# Fitting a minibinder to an anti-sigma factor antagonist

How does a small protein cover a surface where greasy side chains lie beside serines and charged groups? Burying hydrocarbon is favorable, but polar groups taken out of water need new partners. That is the problem posed by this largely helical site on an anti-sigma factor antagonist from Spirochaetota.

Target sequence: MDNINIAKDVRPGCVLLTVTGAVSSYTYGEFESRVHGALKENHVVLDLSGVTAMSSSGLGVLISAYDEGLKYQRRLCILNPSESVRRAIELTGFSEMFTVIKSLDELD

Starting minibinder, 88 residues: SREERIKEIFKEAEEVIALYDKRLKKLFQKFLNFLKNYFNKILEYYSGEEREALLKFLENEVKDFVNLLKNFAKKHPDILSPEGRALQ

This is the structural model for those sequences.
Amino acid sequence: MDNINIAKDVRPGCVLLTVTGAVSSYTYGEFESRVHGALKENHVVLDLSGVTAMSSSGLGVLISAYDEGLKYQRRLCILNPSESVRRAIELTGFSEMFTVIKSLDELD
Amino acid sequence: SREERIKEIFKEAEEVIALYDKRLKKLFQKFLNFLKNYFNKILEYYSGEEREALLKFLENEVKDFVNLLKNFAKKHPDILSPEGRALQ
Repeated sequence: MDNINIAKDVRPGCVLLTVTGAVSSYTYGEFESRVHGALKENHVVLDLSGVTAMSSSGLGVLISAYDEGLKYQRRLCILNPSESVRRAIELTGFSEMFTVIKSLDELD
Repeated sequence: SREERIKEIFKEAEEVIALYDKRLKKLFQKFLNFLKNYFNKILEYYSGEEREALLKFLENEVKDFVNLLKNFAKKHPDILSPEGRALQ
């Protein structure tokens, strides 16, 4: 059974979501809900360093979340993605769409 | 065959993507095109058991994507084109 944990930290200027586990056909709904919900509050930083696997549905959520962010004029940044997630973003050609950072210091 | 099933799933994905508004349609199509290119690379560069394993993985990934597209369209009809909303 795939499990996901999403911890929320409200910060000055953004909402940080720390995602741990797998984003799969069983978990993408929670991932979608939490990311889209956070974008309604502020700019969002997704810490994906603890993501063990990301399926096509998970990447689909990132795509739809980017689009939702444009609606609210808010950014979706990816913090420290795991190697598998980083490679998936690069190989799909979406690296220009998502701002990938190594630390929160890069947000200034 | 698995190849034929994957081609059918790609067609299904195209049909669902067509329901989306202009911006999301482009973005989802870009991702689908990536999956199609991967499919073609599997067929060009692999054979035997390795090819079959990669095709099985891809089949699951494309199915997973189509399910996302369908469920998201049902949940958020406001992001669909007028034609897409009418067909829902």

The structures and binding outcomes here all come from computation, with nothing measured. Each round makes one swap in the binder and compares the result with the running best, initially the starting design.

## Round 1

What does E to F at position 61, in the binder's third helix, do to binding?

Prediction: The swap is predicted to impair binding. Binder E61 hydrogen-bonds with the side chain and backbone of target S56, while the variant has no reliably modelled placement. A phenyl ring cannot replace a carboxylate's hydrogen bonds, which may explain the loss. The starting design stays.

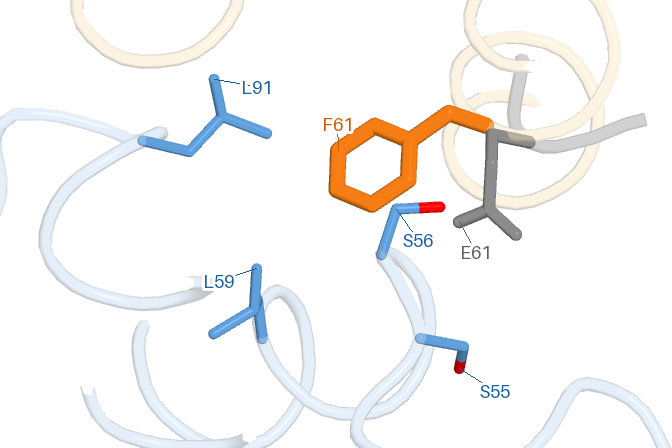
E to F at position 61 beside target S55, S56, L59 and L91, with the old side chain gray, the new one orange and target residues blue. Each close-up shows one of several predicted models, with close polar atoms joined by dashes; the discussion ignores those that don't recur across predictions.

## Round 2

How does the binder respond to F to Y at position 72, also in the third helix?

Prediction: Binding is predicted to improve. The ring still rests against target H36 and S64 but leaves E32. Hydrogen bonds from the binder's E61 backbone to target S56, and from binder H76 to target E32, also disappear, so the contacts do not explain the gain. Y72 joins the running best.

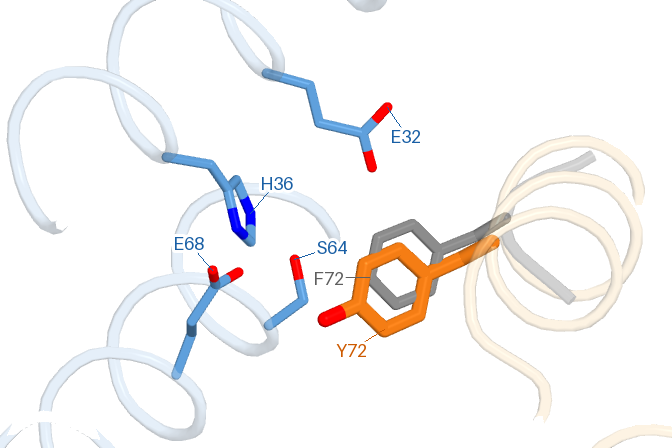
F to Y at position 72, with target E32, H36, S64 and E68.

## Round 3

What follows from L to D at position 24, in the second helix?

Prediction: This is predicted to impair binding severely. Binder L24 lies against target D67, and the variant cannot be placed with confidence. Aspartate would bring one negative charge up to another, making repulsion a likely cause. L24 stays.

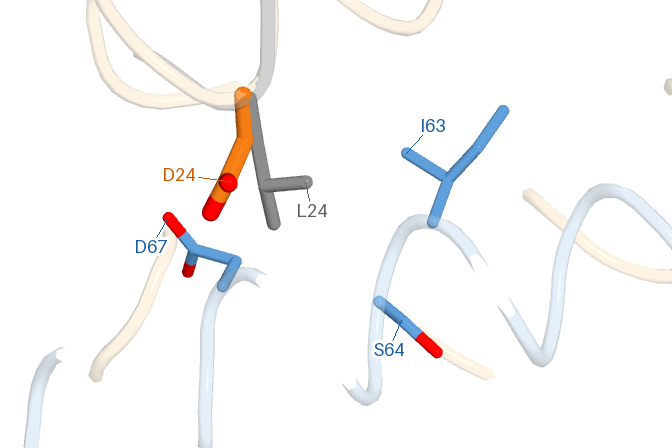
L to D at position 24, overlaid on the earlier design's pose, with target I63, S64 and D67.

## Round 4

How does R to F at position 23, in the second helix, fare?

Prediction: The swap is predicted to impair binding greatly. Binder R23 forms a salt bridge with target D67 and leans on L70; with phenylalanine, no dependable complex emerges. A wholly nonpolar ring may be a poor neighbor for that carboxylate. R23 is kept.

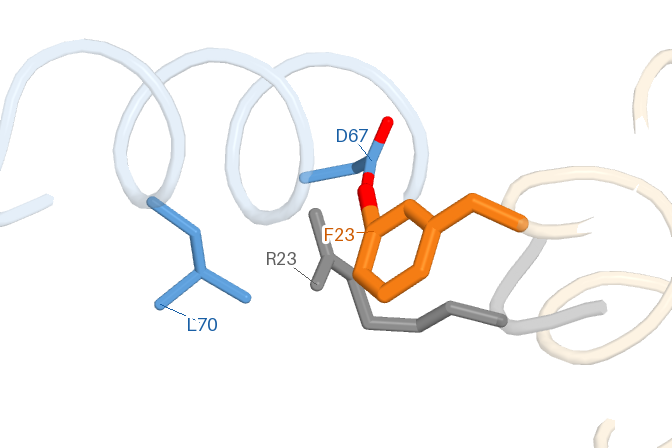
R to F at position 23, with target D67 and L70.

## Round 5

What is the effect of L to D at position 27, in the second helix?

Prediction: Aspartate is predicted to impair binding. Binder L27 nestles against target I63, Y66 and M97, whereas the variant's placement is uncertain. Stripping water from a charge beside these hydrophobic side chains is probably costly. The running best keeps L27.

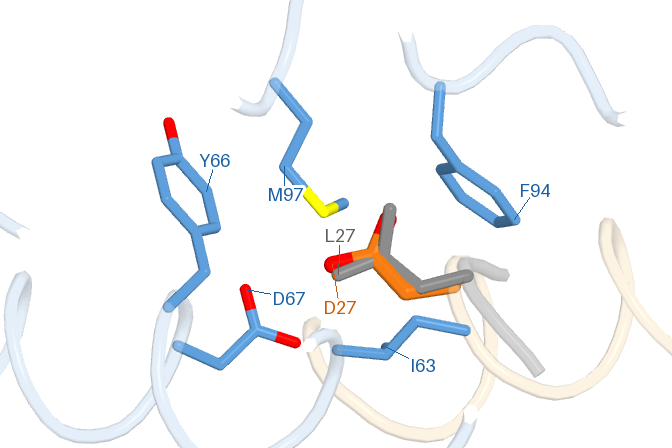
L to D at position 27, with target I63, Y66, D67, F94 and M97.

## Round 6

With Y72 now in the binder, what does E to F at position 61 do?

Prediction: Here it is predicted to impair binding severely. Binder E61 both touches and hydrogen-bonds to target S56, and the variant again lacks a convincing fit. The same direction in two backgrounds suggests that this spot favors a polar partner. E61 remains.

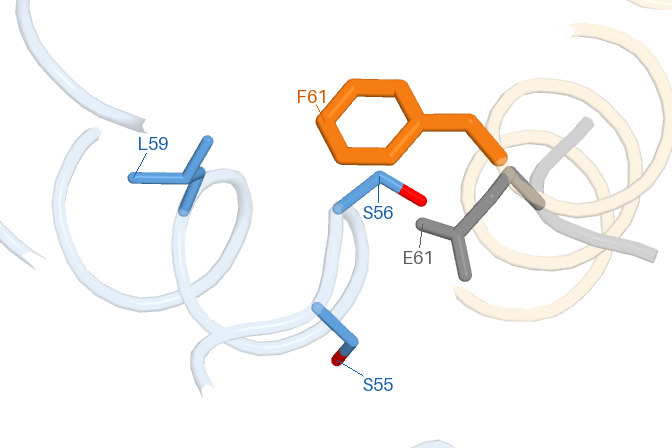
E to F at position 61, with target S55, S56 and L59.

## Round 7

What happens with F to T at position 31, in the second helix?

Prediction: Threonine is predicted to impair binding sharply. Binder F31 spans target S56, L59, I63, T92 and F94, and the variant yields no trustworthy arrangement. A short, branched side chain may fail to reach across this patch, and threonine also tends to suit helices poorly. F31 stays.

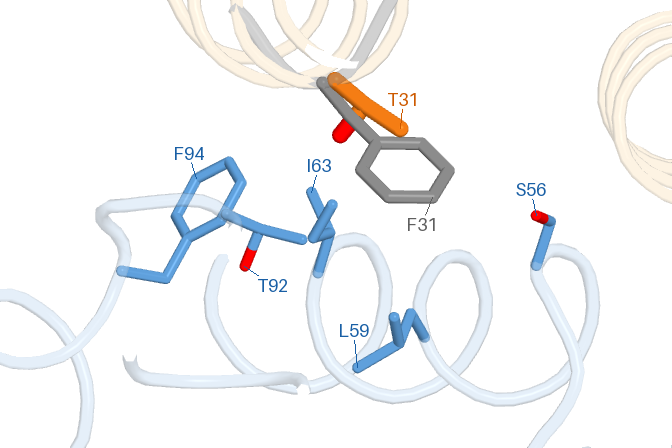
F to T at position 31, overlaid on the earlier design's pose, with target S56, L59, I63, T92 and F94.

## Round 8

How does L to Y at position 68, in the third helix, affect binding?

Prediction: Binding is predicted to improve greatly. Tyrosine keeps leucine's contacts with target Y28, S57, G60 and V61, and adds hydrogen bonds to E32, S64 and the G60 backbone. Binder E61 and D64 also gain hydrogen bonds along target S55 to S57.

Glycine leaves room on a helix surface, so the larger ring may fill the space over target G60 better. This swap alone cannot separate the ring's contribution from the hydroxyl's. Y68 is carried forward with Y72.

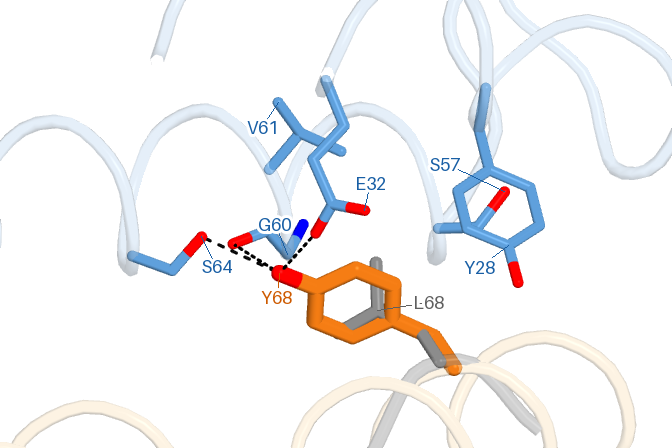
L to Y at position 68, with target Y28, E32, S57, G60, V61 and S64.

## Round 9

What comes of F to A at position 28, in the second helix?

Prediction: The change is predicted to impair binding. Binder F28 touches target I63, while alanine makes no lasting contact. Binder Y68 picks up packing against target E32 but loses its hydrogen bond to the G60 backbone. A methyl group is probably too short to bridge the gap, and F28 is retained.

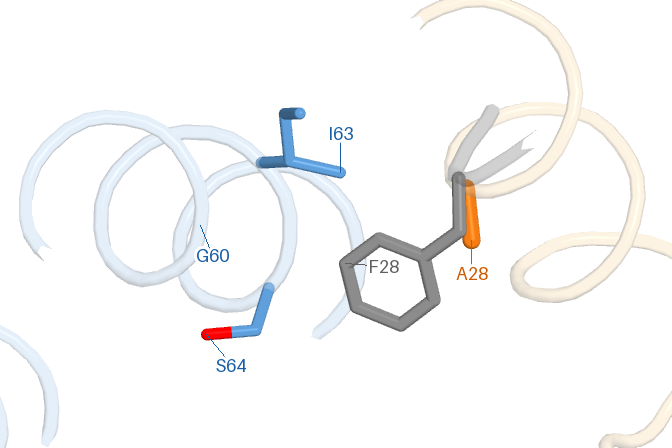
F to A at position 28, with target G60, I63 and S64.

## Round 10

Where does R to Y at position 23 leave the binder?

Prediction: Binding is predicted to stay about the same. Tyrosine gives up arginine's salt bridge and hydrogen bond with target D67, keeps L70 and reaches Y66, which binder L27 no longer touches. New packing may offset the lost charge pair.

The contrast with phenylalanine in round 4 could reflect tyrosine's hydroxyl, or extra support from binder Y68, which was absent then. The running best keeps R23.

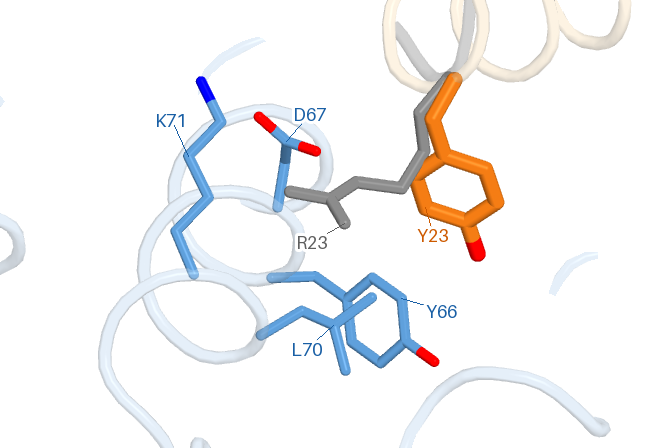
R to Y at position 23, with target Y66, D67, L70 and K71.

## Round 11

What does I to K at position 79, in a binder loop, do?

Prediction: Lysine is predicted to improve binding. Isoleucine only grazes target D67 and K71, whereas lysine forms salt bridges with target D67 and E68. A long, flexible side chain with a positive tip seems well matched to these adjacent acids. K79 joins Y68 and Y72 in the running best.

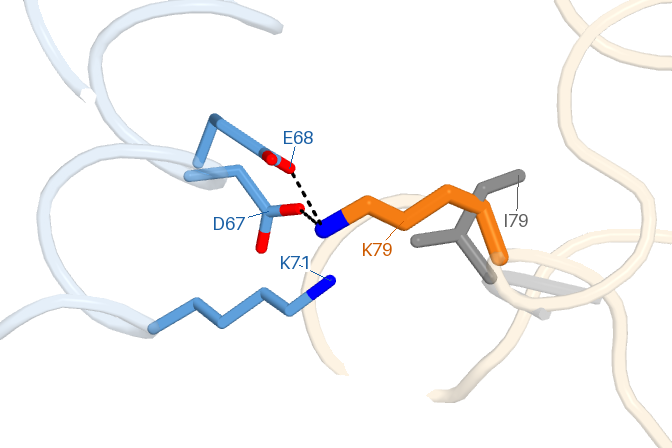
I to K at position 79, with target D67, E68 and K71.

## Round 12

How does Y to F at position 68 compare with the running best?

Prediction: Little change in binding is predicted. Phenylalanine still covers target Y28, S57, G60 and V61, but loses contact with E32 and the hydrogen bond to S64. This suggests that the aromatic ring, more than the hydroxyl, accounts for the gain in round 8. Y68 stays.

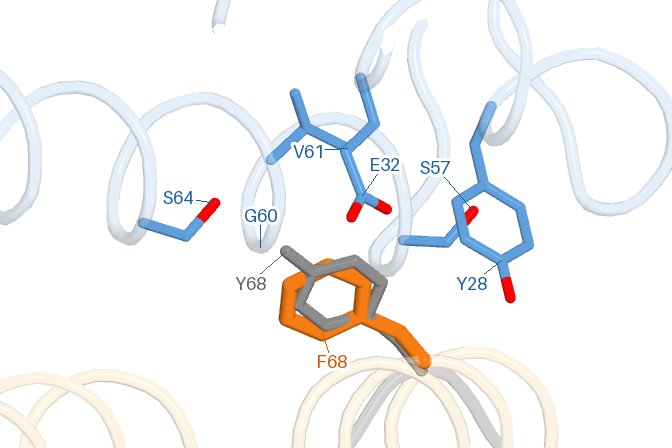
Y to F at position 68, with target Y28, E32, S57, G60, V61 and S64.

## Round 13

What is the outcome of F to Q at position 31?

Prediction: The swap is predicted to leave binding much as it is. Glutamine retains contact with target L59 and I63 and hydrogen-bonds to the S56 backbone, while letting go of T92 and F94. It reaches farther than threonine, and its amide may repay some lost packing, though the binder has also changed since round 7. F31 is kept.

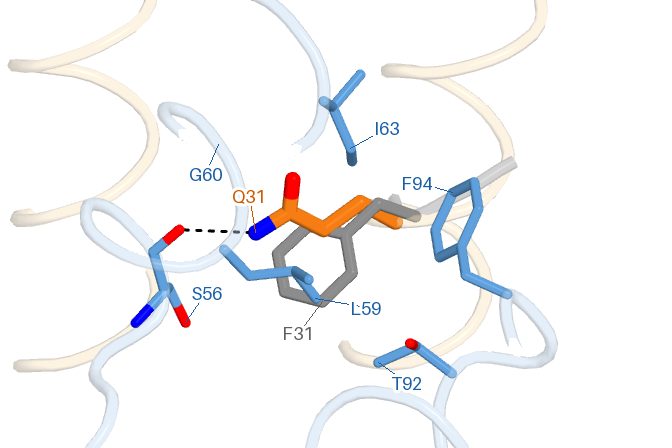
F to Q at position 31, with target S56, L59, I63, T92 and F94.

## Round 14

How does the binder take L to N at position 27?

Prediction: Binding is predicted to hold roughly steady. Asparagine touches target M97 but loses I63 and Y66, so those contacts appear dispensable here. Since it resembles aspartate in size, charge may explain round 5, although that earlier binder also lacks Y68 and K79. L27 remains.

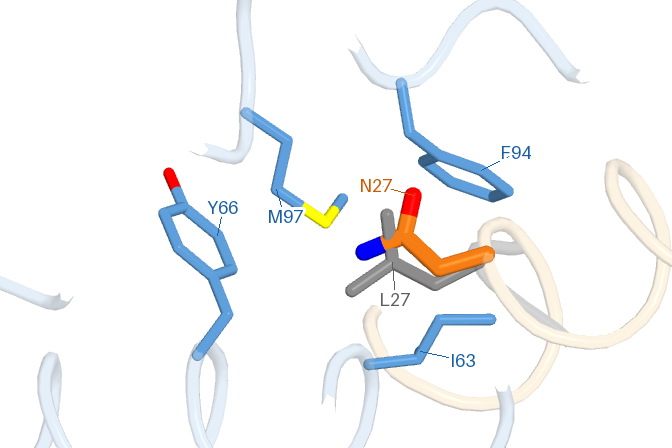
L to N at position 27, with target I63, Y66, F94 and M97.

## Round 15

What results from Y to R at position 68?

Prediction: Arginine is predicted to impair binding severely. Binder Y68 lies across target Y28, E32, S57, G60 and V61, and the variant has no credible docked position. Although target E32 offers an opposite charge, a flexible, charged chain probably cannot stand in for a ring over G60 and V61. Y68 is retained.

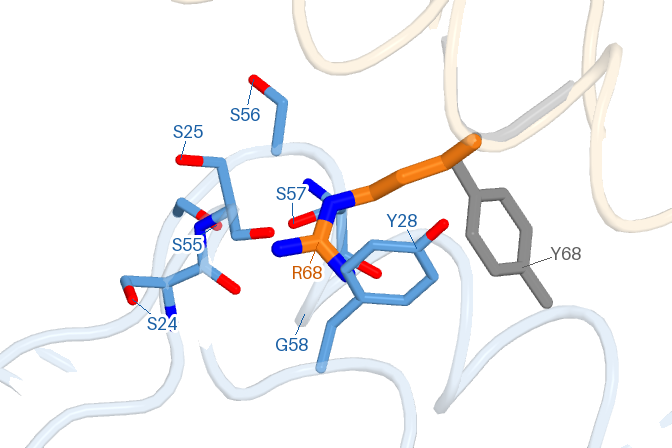
Y to R at position 68, overlaid on the earlier design's pose, with target S25, Y28 and S55 to G58.

## Round 16

What does F to R at position 28 mean for binding?

Prediction: No appreciable change is predicted. The binder trades packing against target I63 for a hydrogen bond to target S64. Taken with alanine in round 9, this suggests that reaching the target matters more here than the kind of contact made. F28 stays.

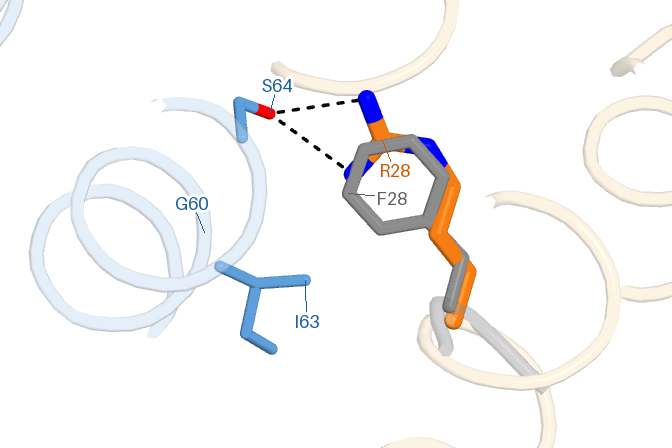
F to R at position 28, with target G60, I63 and S64.

## Round 17

How does K to R at position 75, in the third helix, fare?

Prediction: Binding is predicted to be essentially unchanged. In the running best, K75 has no persistent partner, while arginine forms a salt bridge with target E32. An exposed ion pair may gain little once lost hydration and side-chain freedom are paid for. The swap is not carried forward.

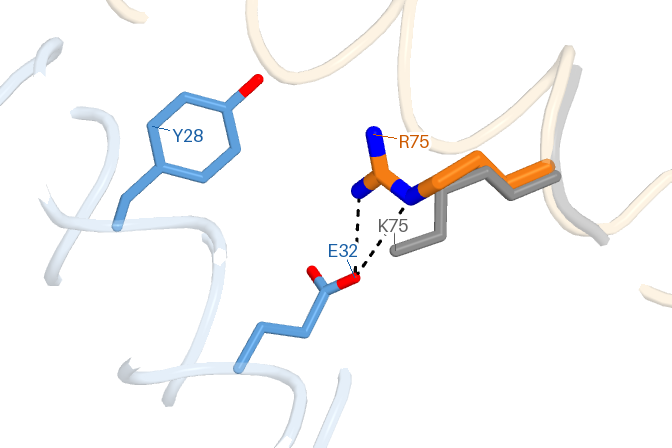
K to R at position 75, with target Y28 and E32.

## Round 18

What follows from F to S at position 34, in the second helix?

Prediction: Serine is predicted neither to improve nor to impair binding appreciably. Packing against target L91 and T92 gives way to a hydrogen bond with the L91 backbone. Target F94 now touches binder L27 instead of F31, and hydrogen bonding to target S56 rearranges around binder D64 and F65. These adjustments may compensate for the missing ring. F34 is kept.

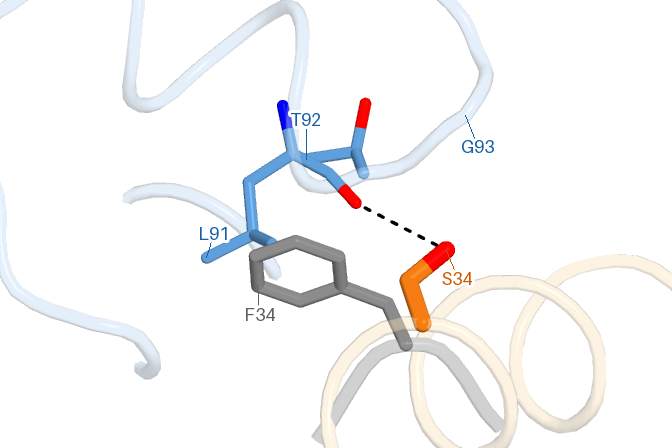
F to S at position 34, with target L91, T92 and G93.

## Round 19

What is the effect of F to M at position 31?

Prediction: Predicted binding remains about level. Methionine preserves the contacts with target S56, L59, I63 and F94, losing only T92. Its long, pliable, nonpolar chain plausibly fills much of the ring's space. F31 stays.

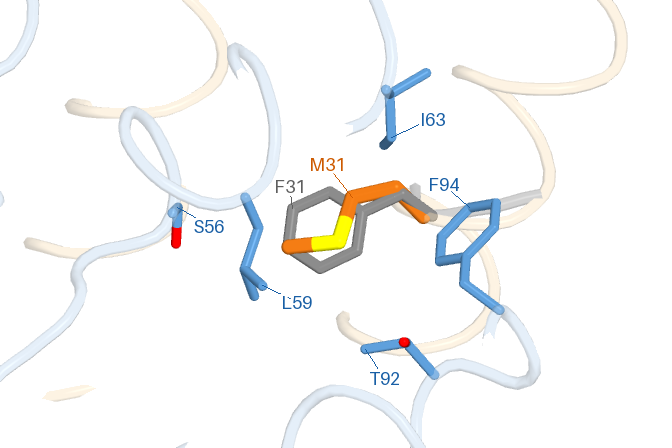
F to M at position 31, with target S56, L59, I63, T92 and F94.

## What this target wants from a binder

The best design overall is that of round 11, combining F to Y at position 72, L to Y at position 68 and I to K at position 79. Together these swaps are predicted to improve binding greatly over the start, and the interface is modelled with confidence.

Best design: SREERIKEIFKEAEEVIALYDKRLKKLFQKFLNFLKNYFNKILEYYSGEEREALLKFLENEVKDFVNYLKNYAKKHPDKLSPEGRALQ

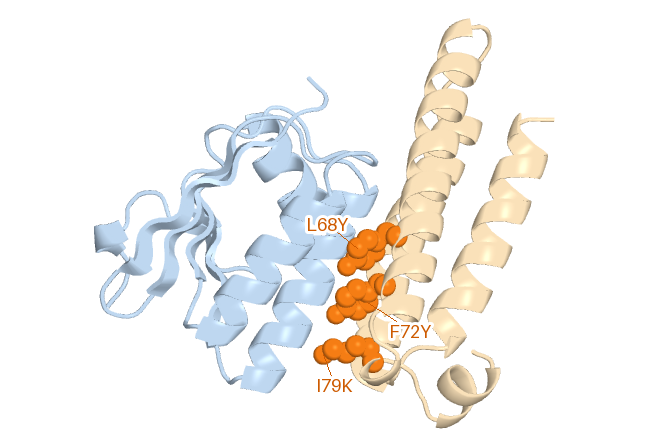
The whole final complex, with the target pale blue, the binder pale orange and the side chains that differ from the start as orange spheres.

On the binder's third helix, the predictions favor an aromatic ring at position 68, lying over target Y28, S57, G60 and V61; tyrosine and phenylalanine serve about equally. Binder E61 and D64 supply hydrogen bonds to the target's serines at 55 to 57, though D64 is never varied. Tyrosine is preferred to phenylalanine at binder position 72, for unclear reasons. In the loop beyond, lysine is favored at position 79, facing target D67 and E68.

The binder's second helix covers the more hydrophobic part of the site, and in the later designs it accepts a range of single swaps. Reach seems to matter at position 31 (F, M or Q) and position 28 (F or R). Position 23 takes R or Y, position 27 takes L or N, and position 34 takes F or S. These alternatives are untested in combination.

The predictions argue against aspartate at binder position 24, beside target D67, or at position 27, against the hydrophobic patch. They also disfavor arginine at binder position 68, phenylalanine at 23 or 61, and shortening to alanine at 28 or threonine at 31, though several of these are tried only before Y68 is in place.